The binder covers a mostly helical surface of a DUF924 domain-containing protein, where nonpolar side chains lie among charged ones. It is a 69-residue minibinder that meets this surface with its first two helices and the loop between them. All structures and binding effects here are computed estimates, untested by experiment.

Target sequence: MTYQDILNFWFNEIDQELWFKKDDAFDQELLRRFGTVHTQAKNGELSQWRDCLEGCLAEIIVLDQFSRNLFRDKPEAFAYDGMALVLAQEAIRHFNVSDLPVEQQAFLYMPFMHSESLVIHEEALTLFAGEGLENNYAFELKHKVIIERFGRYPHRNQVLGRESTPEELEFLAGPDSSF

Starting binder: QSDEGLTKKEKRARRFRKALMNVLEDMVASGAERFDLKKFVRELKITARKRGDPLLMKMTKEHQKKYGL

Computed backbone of the complex, before any changes:
Amino acid sequence: MTYQDILNFWFNEIDQELWFKKDDAFDQELLRRFGTVHTQAKNGELSQWRDCLEGCLAEIIVLDQFSRNLFRDKPEAFAYDGMALVLAQEAIRHFNVSDLPVEQQAFLYMPFMHSESLVIHEEALTLFAGEGLENNYAFELKHKVIIERFGRYPHRNQVLGRESTPEELEFLAGPDSSF
Amino acid sequence: QSDEGLTKKEKRARRFRKALMNVLEDMVASGAERFDLKKFVRELKITARKRGDPLLMKMTKEHQKKYGL
């Protein structure tokens, strides 16, 4: 399993609507093909992928995106967000992220949007201000509003065993509380 | 409206403003709480000032008035 296999799968092989869709058949296919590489990524065994920007991106996608498919409705979906974020920060320090196509840049920055840290969301606005990332910037503003209000994503509370506040329960009862 | 005759910078700014207004419109249409809508409008104004985009500021104020925010 190479980092090129991950990038080819995510950006060329699948229909892009699957990136953000709940689909049990897709989740099972992802487990069958990439369950072993996900275990390697979560144990830090893929450090050779960090020799180039595309390898960094592939490791980030495995930890940030595949975790959400493999562990849907489980705490493990979010367990590697911190690791993916640090890898994204290091990739930004060592490489020129604008060398990637715009849609790939969006996924390299995605761990910043998934953070429950307001400080990280301030940095995310700077990153998503790049050319071609206009939609991502708009969604980042929406995410940042939630983190400013609650200091966390309320839609994760049940999965993470976190008790929701009355204000969070009101937010969760409304539409568009999860994305 | 056609993009013909617009510079690359002007086309980018137009896409950017449209993306921001689309998210605001979607939040309103879905029934987002007024607290979150007001915060988002505040972020839009900050963004308009940082980018020096008076048209974004104007559009934001128009939407703010339209929705009573």

## Mutant 1: D36I

Can D36I out-bind the starting design? Yes, it is predicted to, and it becomes the running best. In binder helix 2, Asp36 forms a salt bridge with target Arg149. Ile36 gives that up but still touches Arg149 and adds the target's Val145, Ile146 and Phe171. Covering this nonpolar patch probably outweighs the lost charge pair.

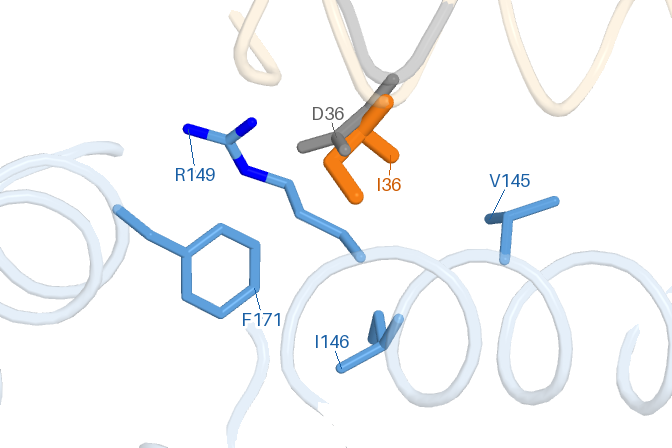
D36I, with the old side chain gray, the new one orange, and target Val145, Ile146, Arg149 and Phe171 blue. In every panel, a dashed line is a polar contact in that particular model; the text goes by what most predictions agree on, which may be fewer bonds.

## Mutant 2: V23I

Does V23I reduce predicted binding? Yes, it does. Either side chain in binder helix 1 meets target Ala138, Phe139 and Lys142, but with isoleucine, binder Ala19 loses touch with target Glu134 and Asn135. The extra bulk may prop the helix away.

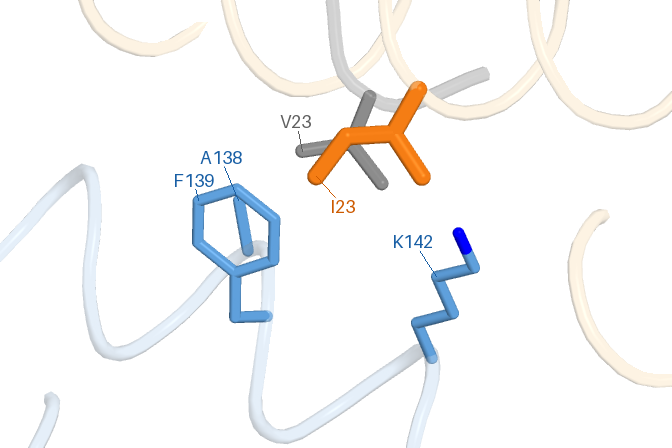
V23I beside target Ala138, Phe139 and Lys142.

## Mutant 3: F16Y

Is F16Y predicted to improve on the running best? No, they are roughly equal. Tyr16, in binder helix 1, keeps phenylalanine's contacts with target Glu134 and Tyr137 and adds hydrogen bonds to the target backbone at Ala129 and Gly130. These may only repay the cost of taking the hydroxyl out of water.

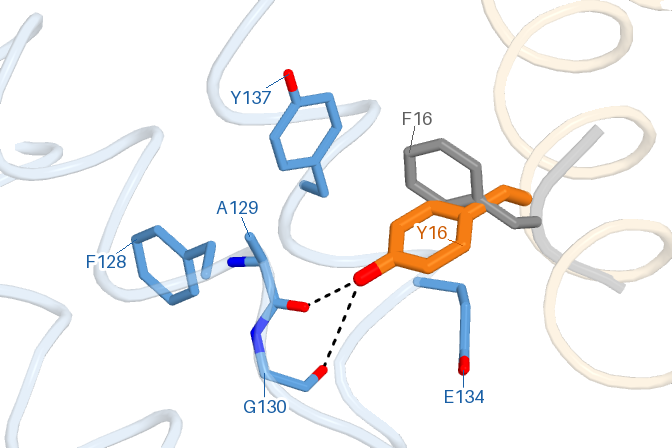
F16Y beside target Ala129, Gly130, Glu134 and Tyr137.

## Mutant 4: F40S

Would dropping F40S mean missing a better binder? No, predicted binding falls sharply. Phe40, in binder helix 2, rests against target Leu141 and Lys142, whereas serine only grazes Leu141, Val145 and Glu148. The binder also shifts on the target, suggesting that the large ring anchors it.

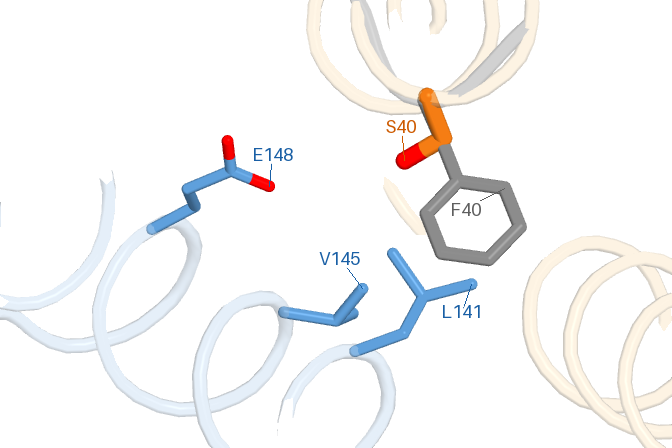
F40S, with the old binder overlaid on the new pose, beside target Leu141, Val145 and Glu148.

## Mutant 5: I36S

Can I36S out-bind the running best? No, it is predicted to fall short. Binder Ser36 hydrogen-bonds to target Arg149 but leaves Val145, Ile146 and Phe171. As with aspartate, a polar link seems a poor substitute for covering that patch.

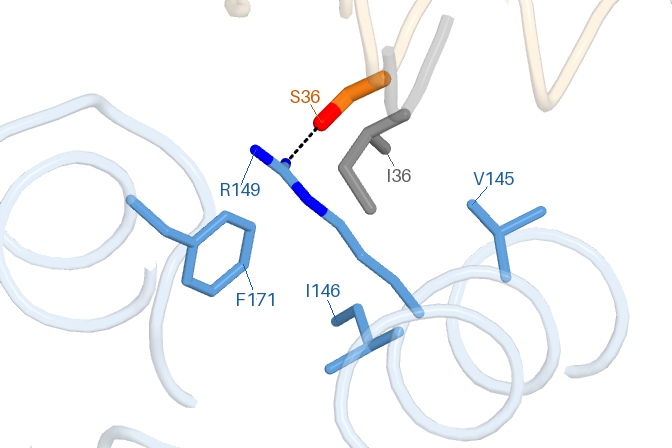
I36S beside target Val145, Ile146, Arg149 and Phe171.

## Mutant 6: M27L

Does M27L weaken modeled binding? Yes, it weakens it. In binder helix 1, leucine touches target Lys142 as methionine does. Elsewhere, binder Phe40 gains target Val145, but binder Ala19 and Ile36 lose target Glu134 and Phe171, respectively. Leucine's branched shape may disturb the surrounding fit.

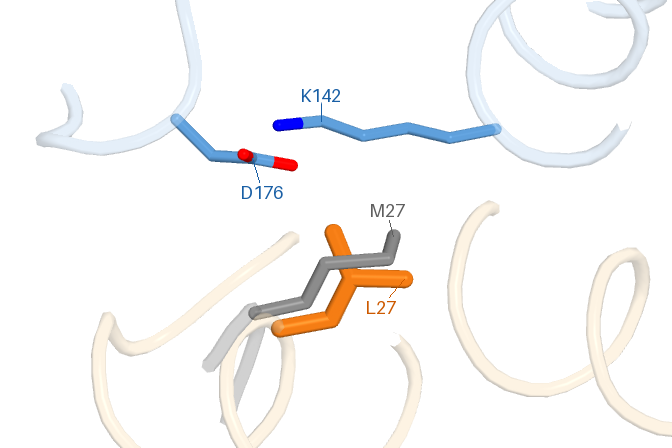
M27L beside target Lys142 and Asp176.

## Mutant 7: V23Y

Is V23Y a predicted improvement? No, it is a step backward. Tyrosine meets the same target residues as valine, while binder Ala19 loses target Asn135 and binder Ile36 loses target Arg149. Despite some gains elsewhere, both larger replacements at position 23 fare worse, suggesting limited room.

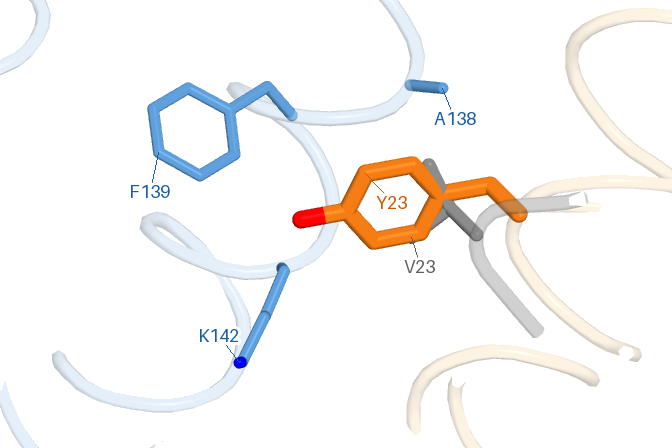
V23Y beside target Ala138, Phe139 and Lys142.

## Mutant 8: I36L

Would leaving out I36L cost us a better binder? No, it is expected to bind about the same, and Ile36 stays. Leucine loses target Ile146 but retains Val145, Arg149 and Phe171. Nonpolar bulk appears to matter more here than exact shape.

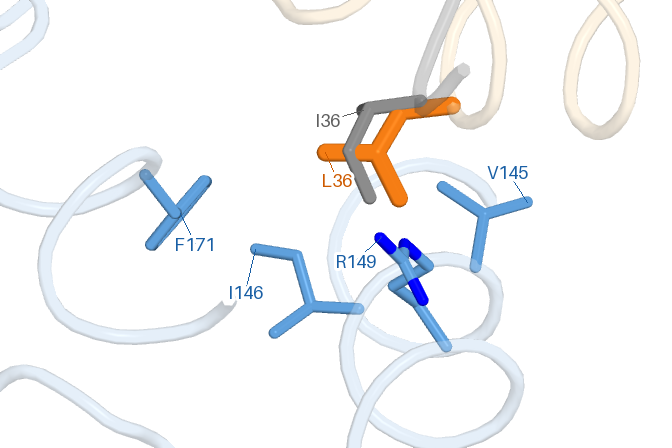
I36L beside target Val145, Ile146, Arg149 and Phe171.

## Mutant 9: M27Q

Can M27Q beat the running best? No, the prediction is a tie. Binder Gln27 still lies against target Lys142, without the losses seen with leucine. Glutamine may mimic methionine's length and flexibility well enough despite its polar tip.

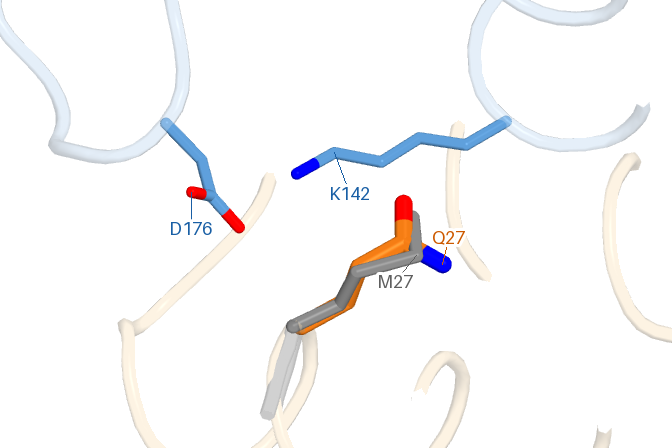
M27Q beside target Lys142 and Asp176.

## Mutant 10: F35Q

Does F35Q reduce predicted binding? No, it increases it, and joins D36I in the running best. In binder helix 2, glutamine keeps phenylalanine's contact with target Arg149. Binder Lys39 now reaches that arginine too, although binder Ser30 loses target Pro175. A polar amide may suit this charged neighbor better than a bulky ring.

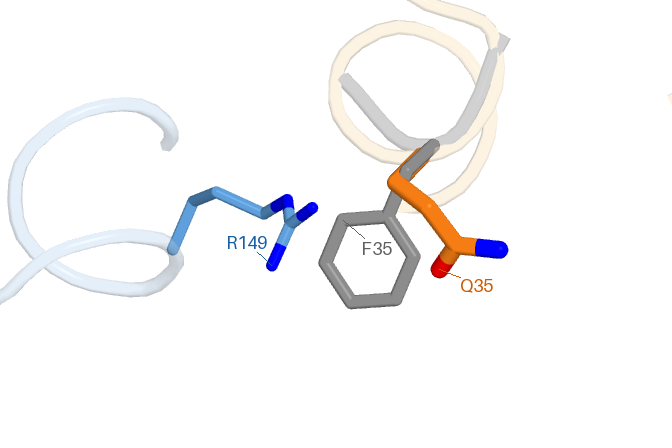
F35Q beside target Arg149.

## Mutant 11: T47V

Is T47V expected to improve on the running best? No, it comes out about level. Thr47, in binder helix 2, touches target Tyr137 and hydrogen-bonds to it. Similarly sized valine keeps the contact without the bond, suggesting that the hydroxyl is dispensable.

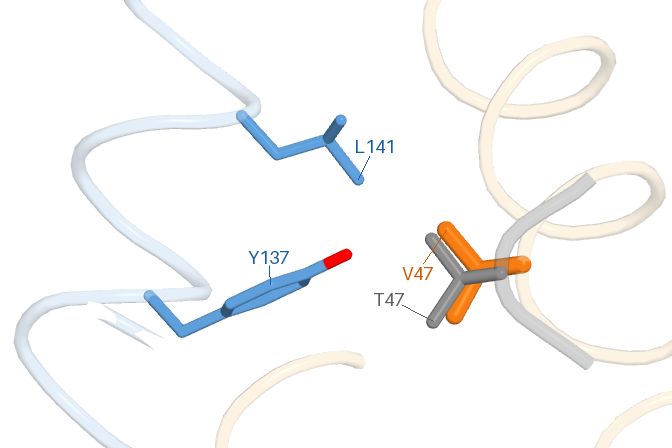
T47V beside target Tyr137 and Leu141.

## Mutant 12: E43Q

Would skipping E43Q mean overlooking a better binder? No, computed binding is about the same. Glu43, in binder helix 2, forms a salt bridge with target Lys144 but sits near the target's negative Glu148. Glutamine hydrogen-bonds to Glu148, keeps target Leu141 and adds Val145. Losing both attraction and repulsion may even out.

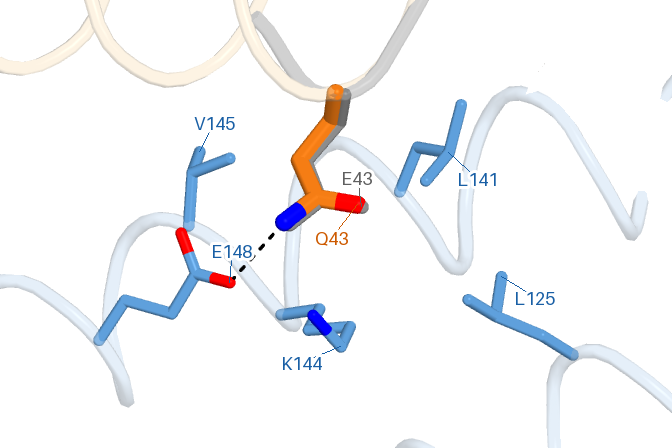
E43Q beside target Leu141, Lys144, Val145 and Glu148.

## Mutant 13: E33K

Can E33K bind more tightly than the running best? No, its predicted binding is weaker. Glu33, in the binder's loop, forms a salt bridge with target Arg149. Lysine touches target Glu170 instead, and binder Ile36 loses target Val145 and Ile146. These losses probably outweigh relief from repulsion with Glu170.

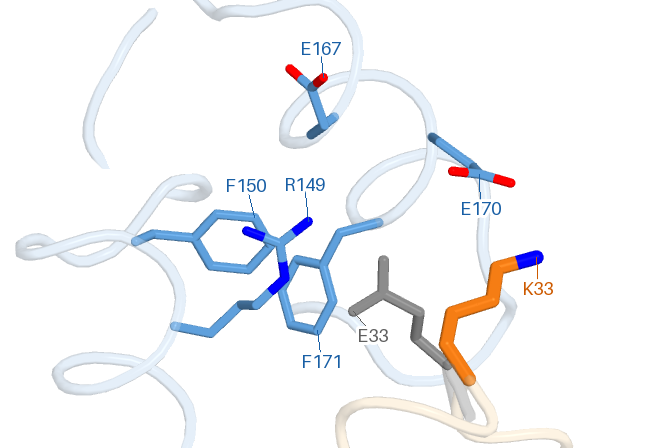
E33K beside target Arg149, Glu170 and Phe171.

## Mutant 14: K8N

Does K8N lower predicted binding? No, binding holds. Lys8, in binder helix 1, pairs with target Glu131 in the starting design but has no consistent partner in the running best. Asparagine finds none either, so there is probably little to lose.

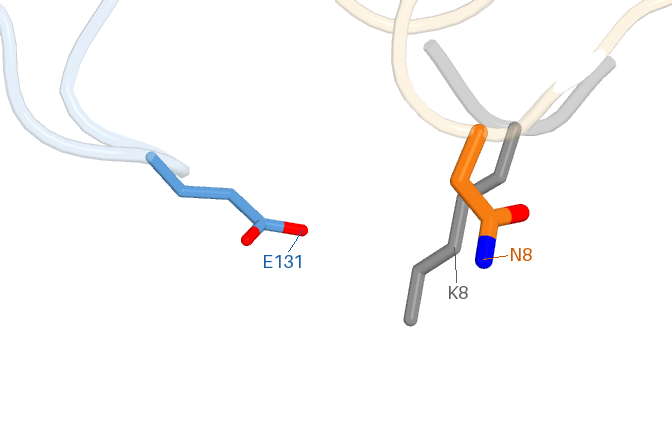
K8N beside target Glu131.

## Mutant 15: F16M

Is F16M predicted to improve on the running best? Yes, it is an improvement and is kept. Binder Met16 touches target Glu134 and Tyr137 just as phenylalanine does. Binder Arg15 also settles against Glu134, but it does so in several tied mutants too, so the contacts do not explain the gain. A flexible chain may simply fit better than either ring.

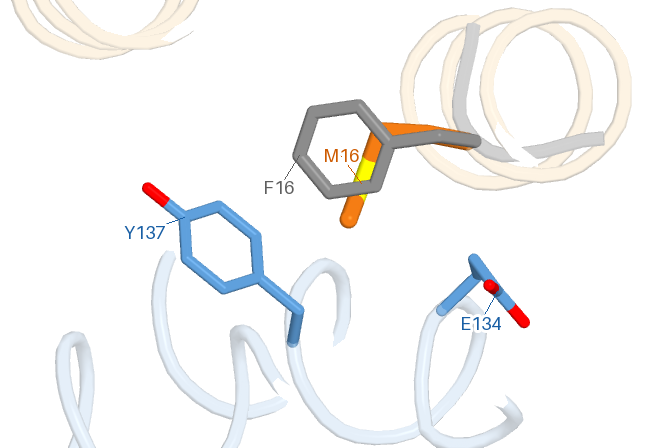
F16M beside target Glu134 and Tyr137.

## What the target wants

The best design carries F16M, F35Q and D36I. It is predicted to bind far better than the start, with a confidently modeled interface.

Final binder: QSDEGLTKKEKRARRMRKALMNVLEDMVASGAERQILKKFVRELKITARKRGDPLLMKMTKEHQKKYGL

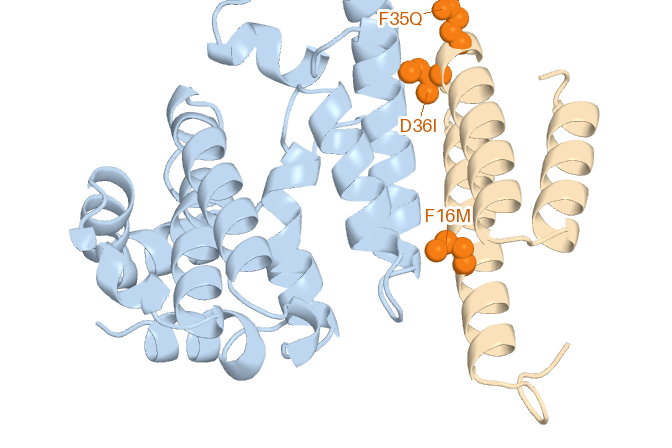
The final complex, with the target pale blue, the binder pale orange, and side chains that differ from the start as orange spheres.

The predictions favor a nonpolar center on binder helix 2: a large side chain such as Phe40 against target Leu141, Lys142 and Val145, and isoleucine or leucine at position 36 over target Val145 and Phe171. Around target Arg149, they favor polar partners, with binder Glu33 supplying a salt bridge and Gln35 a hydrogen bond in the final model.

On binder helix 1, they favor methionine over an aromatic ring at 16, compact valine at 23, and flexible methionine or glutamine at 27. Binder positions 8, 43 and 47 tolerate the changes tried, and an added hydrogen bond does not guarantee a gain. The choices to avoid, by these predictions, are small polar residues at 36 or 40, extra bulk at 23, leucine at 27 and a charge reversal at 33.